The target is a bacterial nucleotidyltransferase, or possibly one domain of it: MSSRSWKFRIEDIIEALDRIFHYVKDLNYDGWMKDQKTIDAVIRNLEIIGEAAANVPREIQNLYVDIPWYQMKGMRNILIHEYFGVDNDVLWNTIQKDLPVLKEKLQAVEL

The starting binder is a nanobody of 122 residues: EVQLVESGGGLVQPGGSLRLSCAASGFTFSNYSMGWFRQAPGQEREFVAWIEPNGGSTYYSDSAKGRFTISRDNAKNTVYLQMNSLKPEDTGVYFCAKGGLLAGDPGSVDSWGQGTQVTVSS

Co-folded model of the target and the binder:
């Protein structure tokens, strides 16, 4: 009986993605760059995404090789350990370009 | 305007080596992840290697692991791909890519270079 806890980790990632999309849905780039409260909330959810991905067993990661497991973990590590921080411009690019593709890939996982 | 200009491609014998370079301009290079994808005729672009911003990790496709090394020089705004032990299946156009924190998929790449041809003779 495979552990069902990894399915909860996938759900945690999708929920965090949906929170991020909700937070930024009415913002353009200029609004984003001026909205530090929203930026901080997005950063927290990106960290949640990375933590949840790190708790998915390697054997499951190997079944879904198109999902960027290591990159999600690496993203969290940069966000919590960075001396210089991540530029808010780069965060905006990540939200607009990377996260929709990630959600699409995760939704293809049979839960 | 973002520009990514690849160089270093060419014809090489199996077992040989090449070093690709990608000169970047039009953005704050050190803030972005950079990488390499490749495309054989009639195929989709496939991930080769990826390097995160300052102090970040490197990632490789299974076919690249152990043979290719991605690196970056933030002072020169340049990303490199050292390719060793080249095989005929490595033949294709190699594209420099700029992206955010999670780019390893062509759909999430922010900007592409024009590509440089690598041909490994059989």

The site is mostly helical and lies between V65 and K105 of the target. It offers nonpolar side chains such as M75, I78 and V90, polar ones such as Q71, N93 and T94, and charges of both signs. Residues are numbered sequentially along each chain, not by an antibody scheme, and the nanobody's three binding loops are called CDR1, CDR2 and CDR3.

Every structure and outcome here comes from computer predictions of the complex, with nothing measured. Each round makes one or more swaps in the working design, the best nanobody so far. At the outset that is the starting sequence, which the prediction cannot place on the target with any confidence.

Round 1 tries E52K in CDR2, and the swap is predicted to be harmful. It reverses the charge while keeping a long, polar side chain. Neither version settles into a reliable pose, so there are no contacts to explain why lysine fares worse. The starting sequence remains the working design.

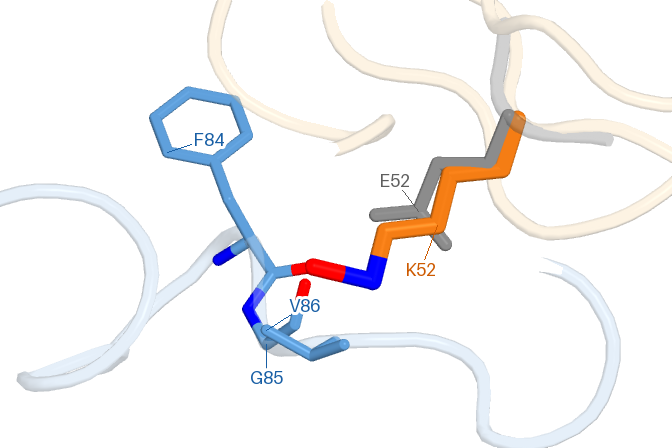
E52K near target F84, G85 and V86, with the old binder laid onto the new pose; the old side chain is gray, the new one orange and the target's residues blue. Here and below, any dashes link polar atoms that lie close in one sampled model; the text follows the consensus of the predictions, so the two can differ.

Round 2 tries E52L, and the modelled interface improves. The nanobody now has a credible pose, in which L52 rests against the target's I78. A glutamate is costly to take out of water, whereas leucine readily buries itself against another hydrocarbon side chain, which probably accounts for the gain. E52L enters the working design.

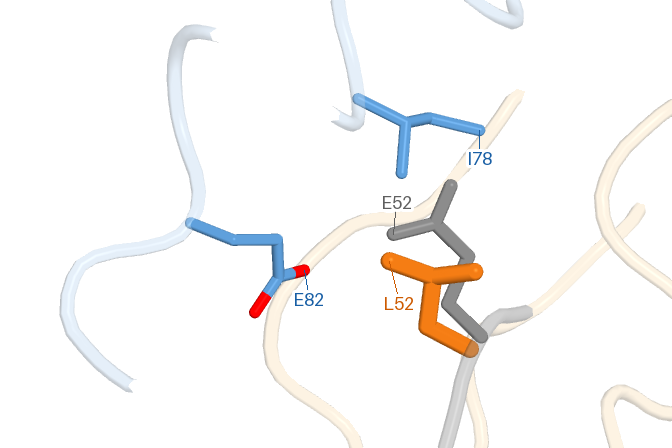
E52L beside target I78 and E82, with the old binder laid onto the new pose.

In round 3, L52R is predicted to be strongly deleterious. The leucine that met target I78 is gone, and the pose becomes uncertain again. Arginine might look like a partner for the target's nearby E82, but glutamate, lysine and arginine have now all done poorly here, suggesting that this spot suits a nonpolar group. L52 stays.

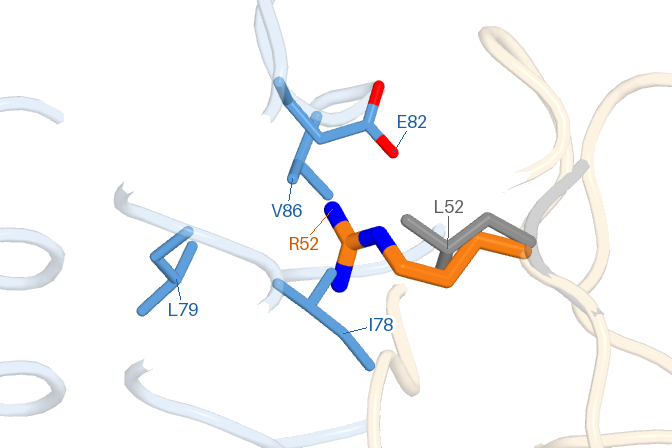
L52R laid onto the earlier design's pose, with target I78, L79, E82 and V86.

Round 4 makes D105G in CDR3, and the modelled interface deteriorates sharply. The binder's D105 forms a salt bridge with the target's K105 (the shared number is a coincidence), while the glycine variant has no dependable placement. Glycine removes the charge and also loosens the backbone, and either could contribute. The aspartate is kept.

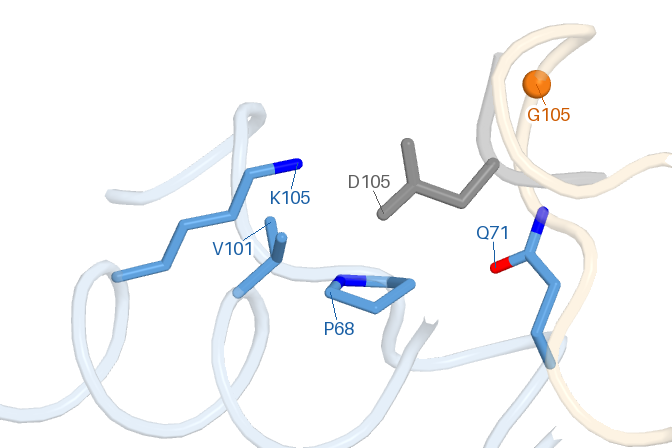
D105G with target P68, Q71, V101 and K105.

L101Q, in round 5, is predicted to be very harmful. This CDR3 leucine nestles among target M75, V86, V90 and T94, and its backbone hydrogen-bonds to T94. With glutamine, the prediction no longer settles on a complex. The two side chains are not far apart in size, so the likely trouble is a polar amide in a largely greasy patch. The swap is dropped.

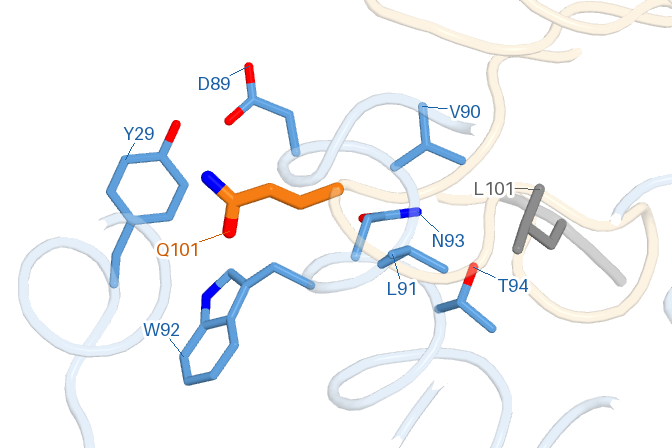
L101Q laid onto the earlier design's pose, near target residues including V90, L91, N93 and T94.

Round 6 combines N31W/P53R/D110E, and the modelled interface gets much worse. Beforehand, N31 in CDR1 hydrogen-bonds to target D89, P53 in CDR2 lies against target V90, and D110 in CDR3 pairs with the charge of target K97. Afterward there is no trustworthy pose. Tryptophan may be too bulky, arginine may suit a valine neighbor poorly, and glutamate's extra length may misplace the salt bridge, but these effects cannot be separated. None of the swaps is kept.

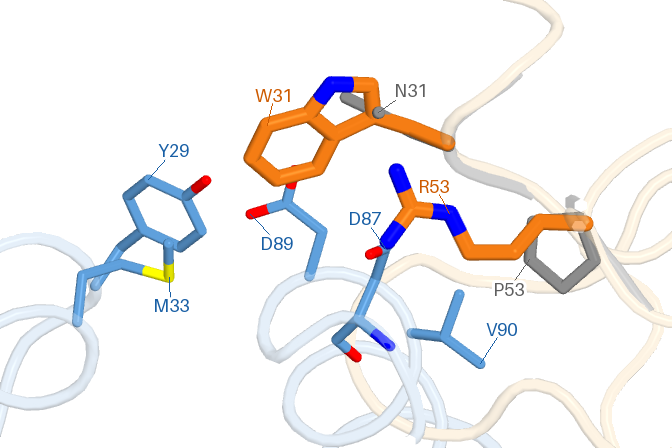
N31W and P53R laid onto the earlier design's pose, near target residues including D87, D89 and V90.

Round 7 brings L52E/G104A/S108E, a set predicted to be highly deleterious. In the working design, L52 contacts target I78, G104 grazes target Q71, and S108 lies against target D98 and hydrogen-bonds to it. The variant cannot be placed reliably. Undoing the swap from round 2 could be enough to explain this, and a glutamate beside D98 may add repulsion. The result says little about G104A, and the whole set is discarded.

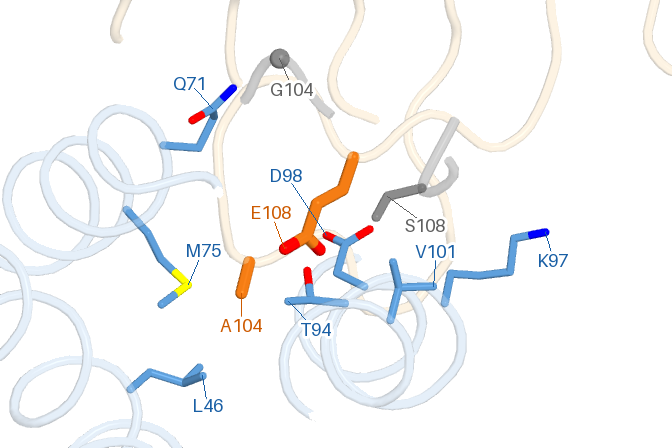
S108E and G104A laid onto the earlier design's pose, with target residues including Q71, K97 and D98.

With L52A in round 8, the modelled interface deteriorates badly. Where leucine reaches target I78, alanine offers only a methyl group, and confidence in the pose is lost. Removing the charge at position 52 is apparently not sufficient: the side chain also seems to need enough length to meet its partner. Leucine is retained.

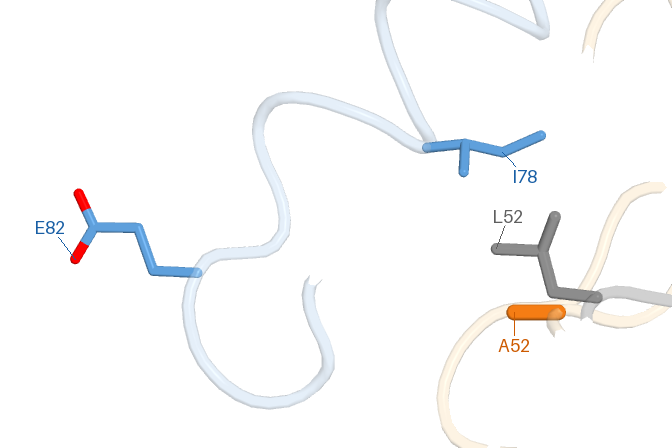
L52A with target I78 and E82.

Round 9 tests G100S in CDR3, which is predicted to be deleterious. The glycine only brushes target V90, N93, T94 and D98, and the serine version has no well-defined pose. Such light contacts do not explain the loss. There may be no room for a side chain, or the loop may need a backbone shape that comes easily only to glycine. G100 stays.

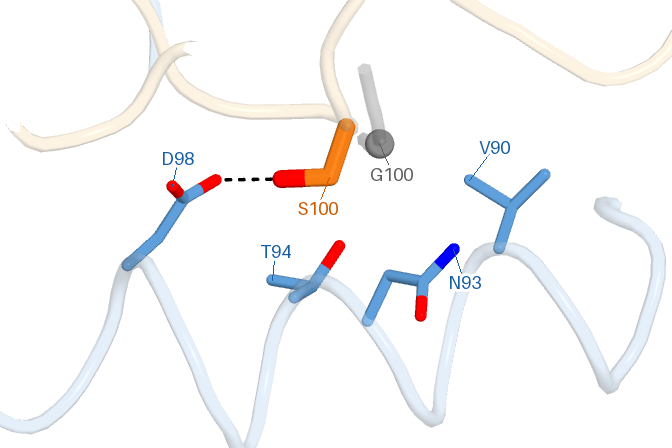
G100S with target V90, N93, T94 and D98.

Round 10 makes A103S/G104R/V109I, all in CDR3, and the modelled interface improves greatly. A103 and G104 only skim target Q71. In their place, S103 makes backbone hydrogen bonds to target Q71 and D98 and also bonds to D98 through its hydroxyl, while R104 lies against target P68. Position 109 goes from a faint touch on target K97 to no consistent contact.

A small hydroxyl is a good partner for a carboxylate, and arginine's long stem can cover a proline ring. That makes positions 103 and 104 plausible sources of the gain, although no swap is tested alone. All three join E52L in the working design.

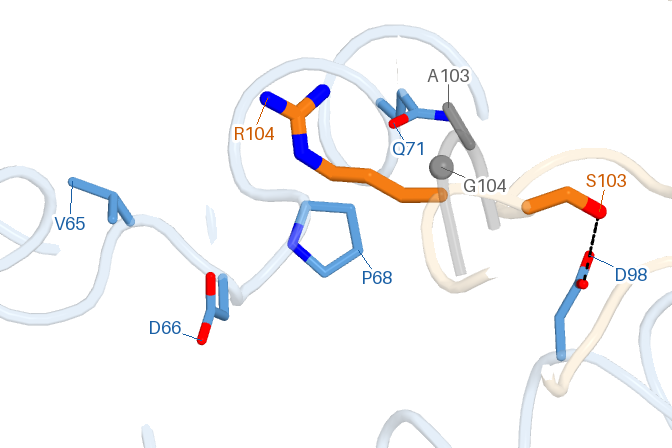
G104R and A103S with target V65, D66, P68, Q71 and D98, the old binder laid onto the new pose.

In round 11, N31V/R104V/D105G is predicted to be very harmful. V104 still meets target P68, as arginine does, but G105 gives up the aspartate's packing against target V101 and K105, along with the salt bridge. Position 31 leaves target D87 and its hydrogen bond with D89, and the new valine lands on target G74 and I78.

The whole pose has moved. The binder's P53 now meets target Y70 and Q71, and its N54 meets Y70. Meanwhile its Y32 loses target D89 and N93, and its L52 loses I78. D105G has already done badly alone, so it is a likely contributor, though the other swaps may share the blame. The working design is unchanged.

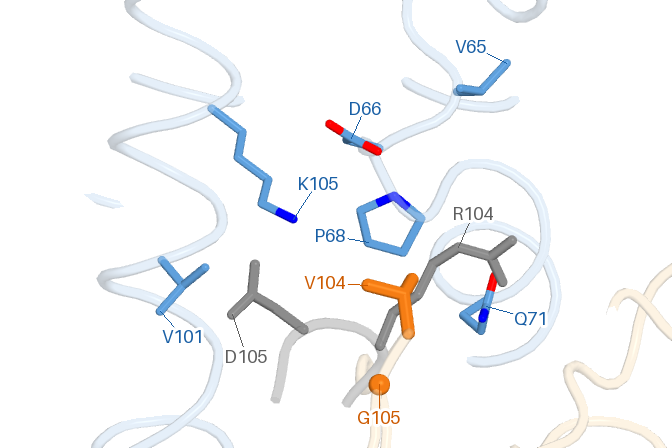
R104V and D105G with target residues including P68, V101 and K105.

Round 12 tries L102F, and the modelled interface deteriorates severely. This CDR3 leucine fits among Q71, M72, M75 and D98 on the target's helices, with a backbone hydrogen bond to D98. Phenylalanine is also hydrophobic, yet it leaves the nanobody without a convincing pose. Its larger, rigid ring probably does not fit the space, and L102 is kept.

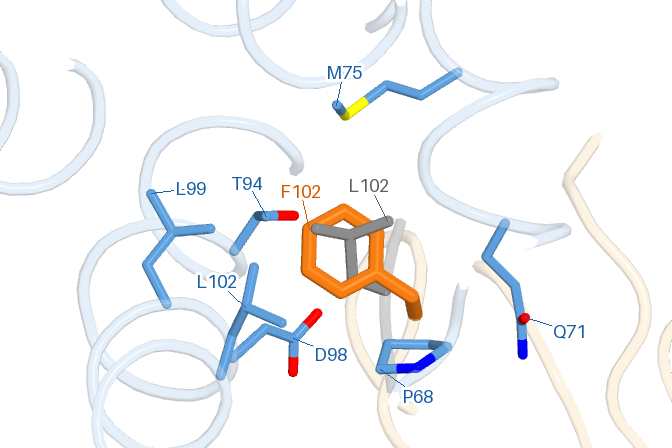
L102F among target residues including Q71, M75, T94 and D98.

G107R, in round 13, is predicted to be beneficial. The glycine in CDR3 has no lasting contact, whereas arginine stretches across target V101 and forms a salt bridge with target E104. Next door, the binder's S108 gains a hydrogen bond to the backbone of target K97. The arginine also comes close to the positive charge of target K105, but the new contacts appear to outweigh any repulsion. G107R is carried forward.

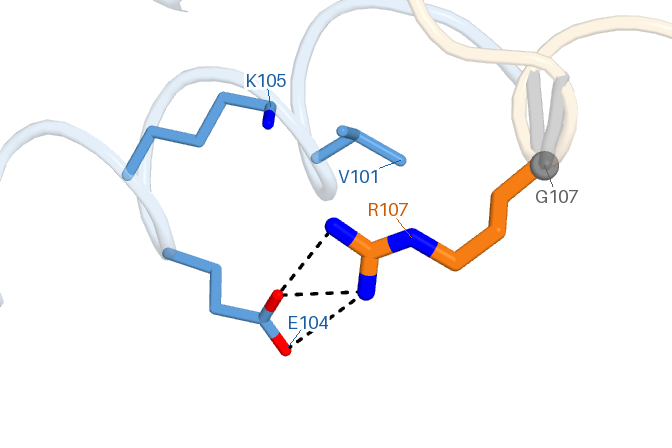
G107R with target V101, E104 and K105.

Round 14 combines L52V/S57D/L101Y, and the set is predicted to be roughly neutral. V52 preserves the contact with target I78. In CDR2, S57 only grazes I78, and D57 remains marginal beside target G74 and I78. Y101 keeps the leucine's packing against target M75 and V90 and its backbone hydrogen bonds to T94 and D98, while extending to I78, V86 and L91 and adding a backbone bond to Q71.

Elsewhere, the binder's N31 gains a hydrogen bond to target D87, its L102 meets target T94, and its R104 bonds to the backbone of target V65. The extra contacts bring no clear advantage. Position 101 seems to have room for an aromatic ring, though gains and losses among the swaps could be cancelling. The working design stays as it is.

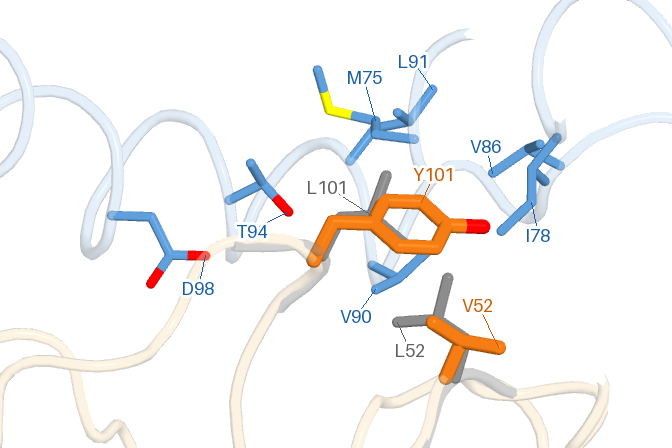
L101Y and L52V with target residues including M75, I78, V86, V90 and L91.

Round 15 makes L102I/S108H/D110Y, and the modelled interface is far poorer for it. In the working design, L102 occupies its niche among target Q71, M72, M75 and D98, S108 rests on target D98 and bonds to the backbone of K97, and D110 now only brushes K97. The variant has no reliable pose. Isoleucine branches closer to the backbone than leucine and may fit badly, or the new rings may crowd the loop, but no single cause can be assigned. The set is dropped.

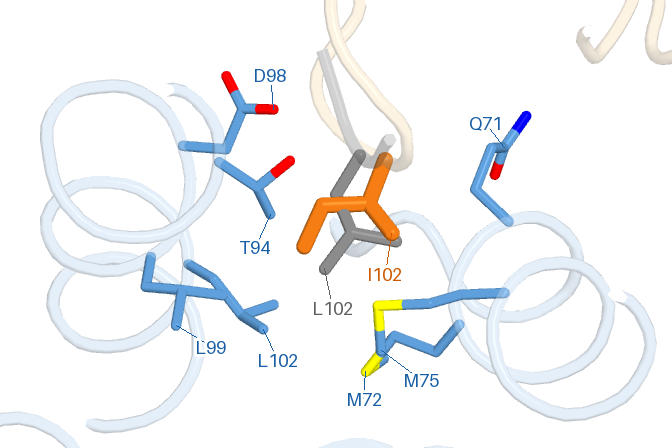
L102I among target residues including Q71, M72, M75 and D98.

In round 16, S33Y/Y59L/G99F is predicted to be strongly deleterious. In CDR1, position 33 trades a light touch on target V90 for one on I78. In CDR2, L59 meets target Y70 and Q71, as the tyrosine does. In CDR3, G99 skims target V90 and N93, and F99 skims only N93.

Other changes appear at neighboring binder residues. N31 loses its hydrogen bond to target D89, P53 its contact with target V90, and N54 its hydrogen bond to target E82. The binder's Y32 picks up D89 and V90, and its L101 gains target T94, evidently without making up the difference. The added rings may disturb the surrounding loops while contributing little themselves, though Y59L could also carry a cost. None is kept.

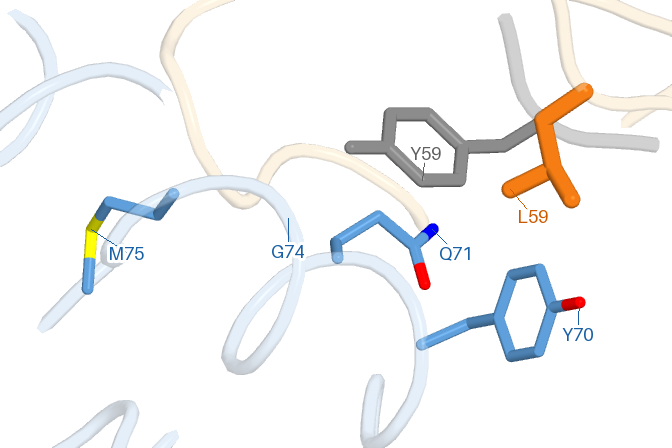
Y59L with target Y70, Q71, G74 and M75.

The best design overall is the one from round 13, carrying E52L/A103S/G104R/G107R/V109I. Its interface is predicted with confidence, and its modelled fit is far better than that of the start.

Its sequence is: EVQLVESGGGLVQPGGSLRLSCAASGFTFSNYSMGWFRQAPGQEREFVAWILPNGGSTYYSDSAKGRFTISRDNAKNTVYLQMNSLKPEDTGVYFCAKGGLLSRDPRSIDSWGQGTQVTVSS

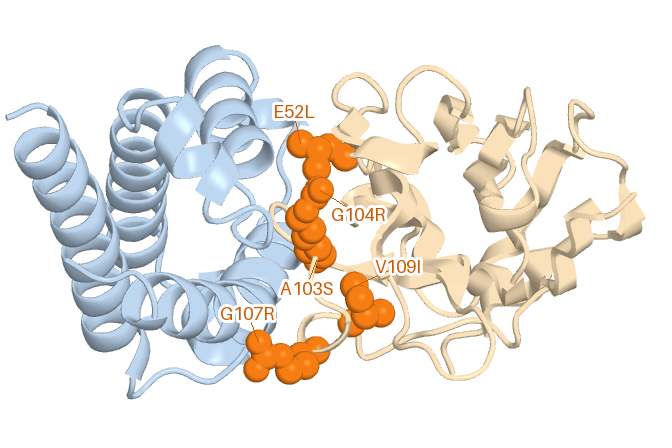
The whole final complex, with the target pale blue, the binder pale orange and the side chains that differ from the start as orange spheres.

For this target, the predictions favor a well-fitted nonpolar core. Binder position 52 does best with a medium-sized aliphatic side chain against target I78, position 101 with a large hydrophobic one against M75 and V90, and position 102 with leucine among Q71, M72 and M75. Leucine serves at all three, while V52 and Y101 appear tolerable in the one combination tried.

Around that core, they favor polar partners matched to the target. These are the binder's D105 for target K105, its R107 for target V101 and E104, and its small serines at 103 and 108 near target D98, with R104 covering target P68. The evidence for positions 103, 104 and 108 comes only from combined swaps. On the other loops, the preferred model keeps N31 bonded to target D89, N54 bonded to E82, P53 against V90, and Y59 against Y70 and Q71.

The predictions disfavor a charged or very short side chain at binder position 52, a polar amide at 101, phenylalanine at 102, and glycine in place of the acid at 105. They also argue for leaving G100 alone, and for caution with bulky additions where small residues already lie close to the target.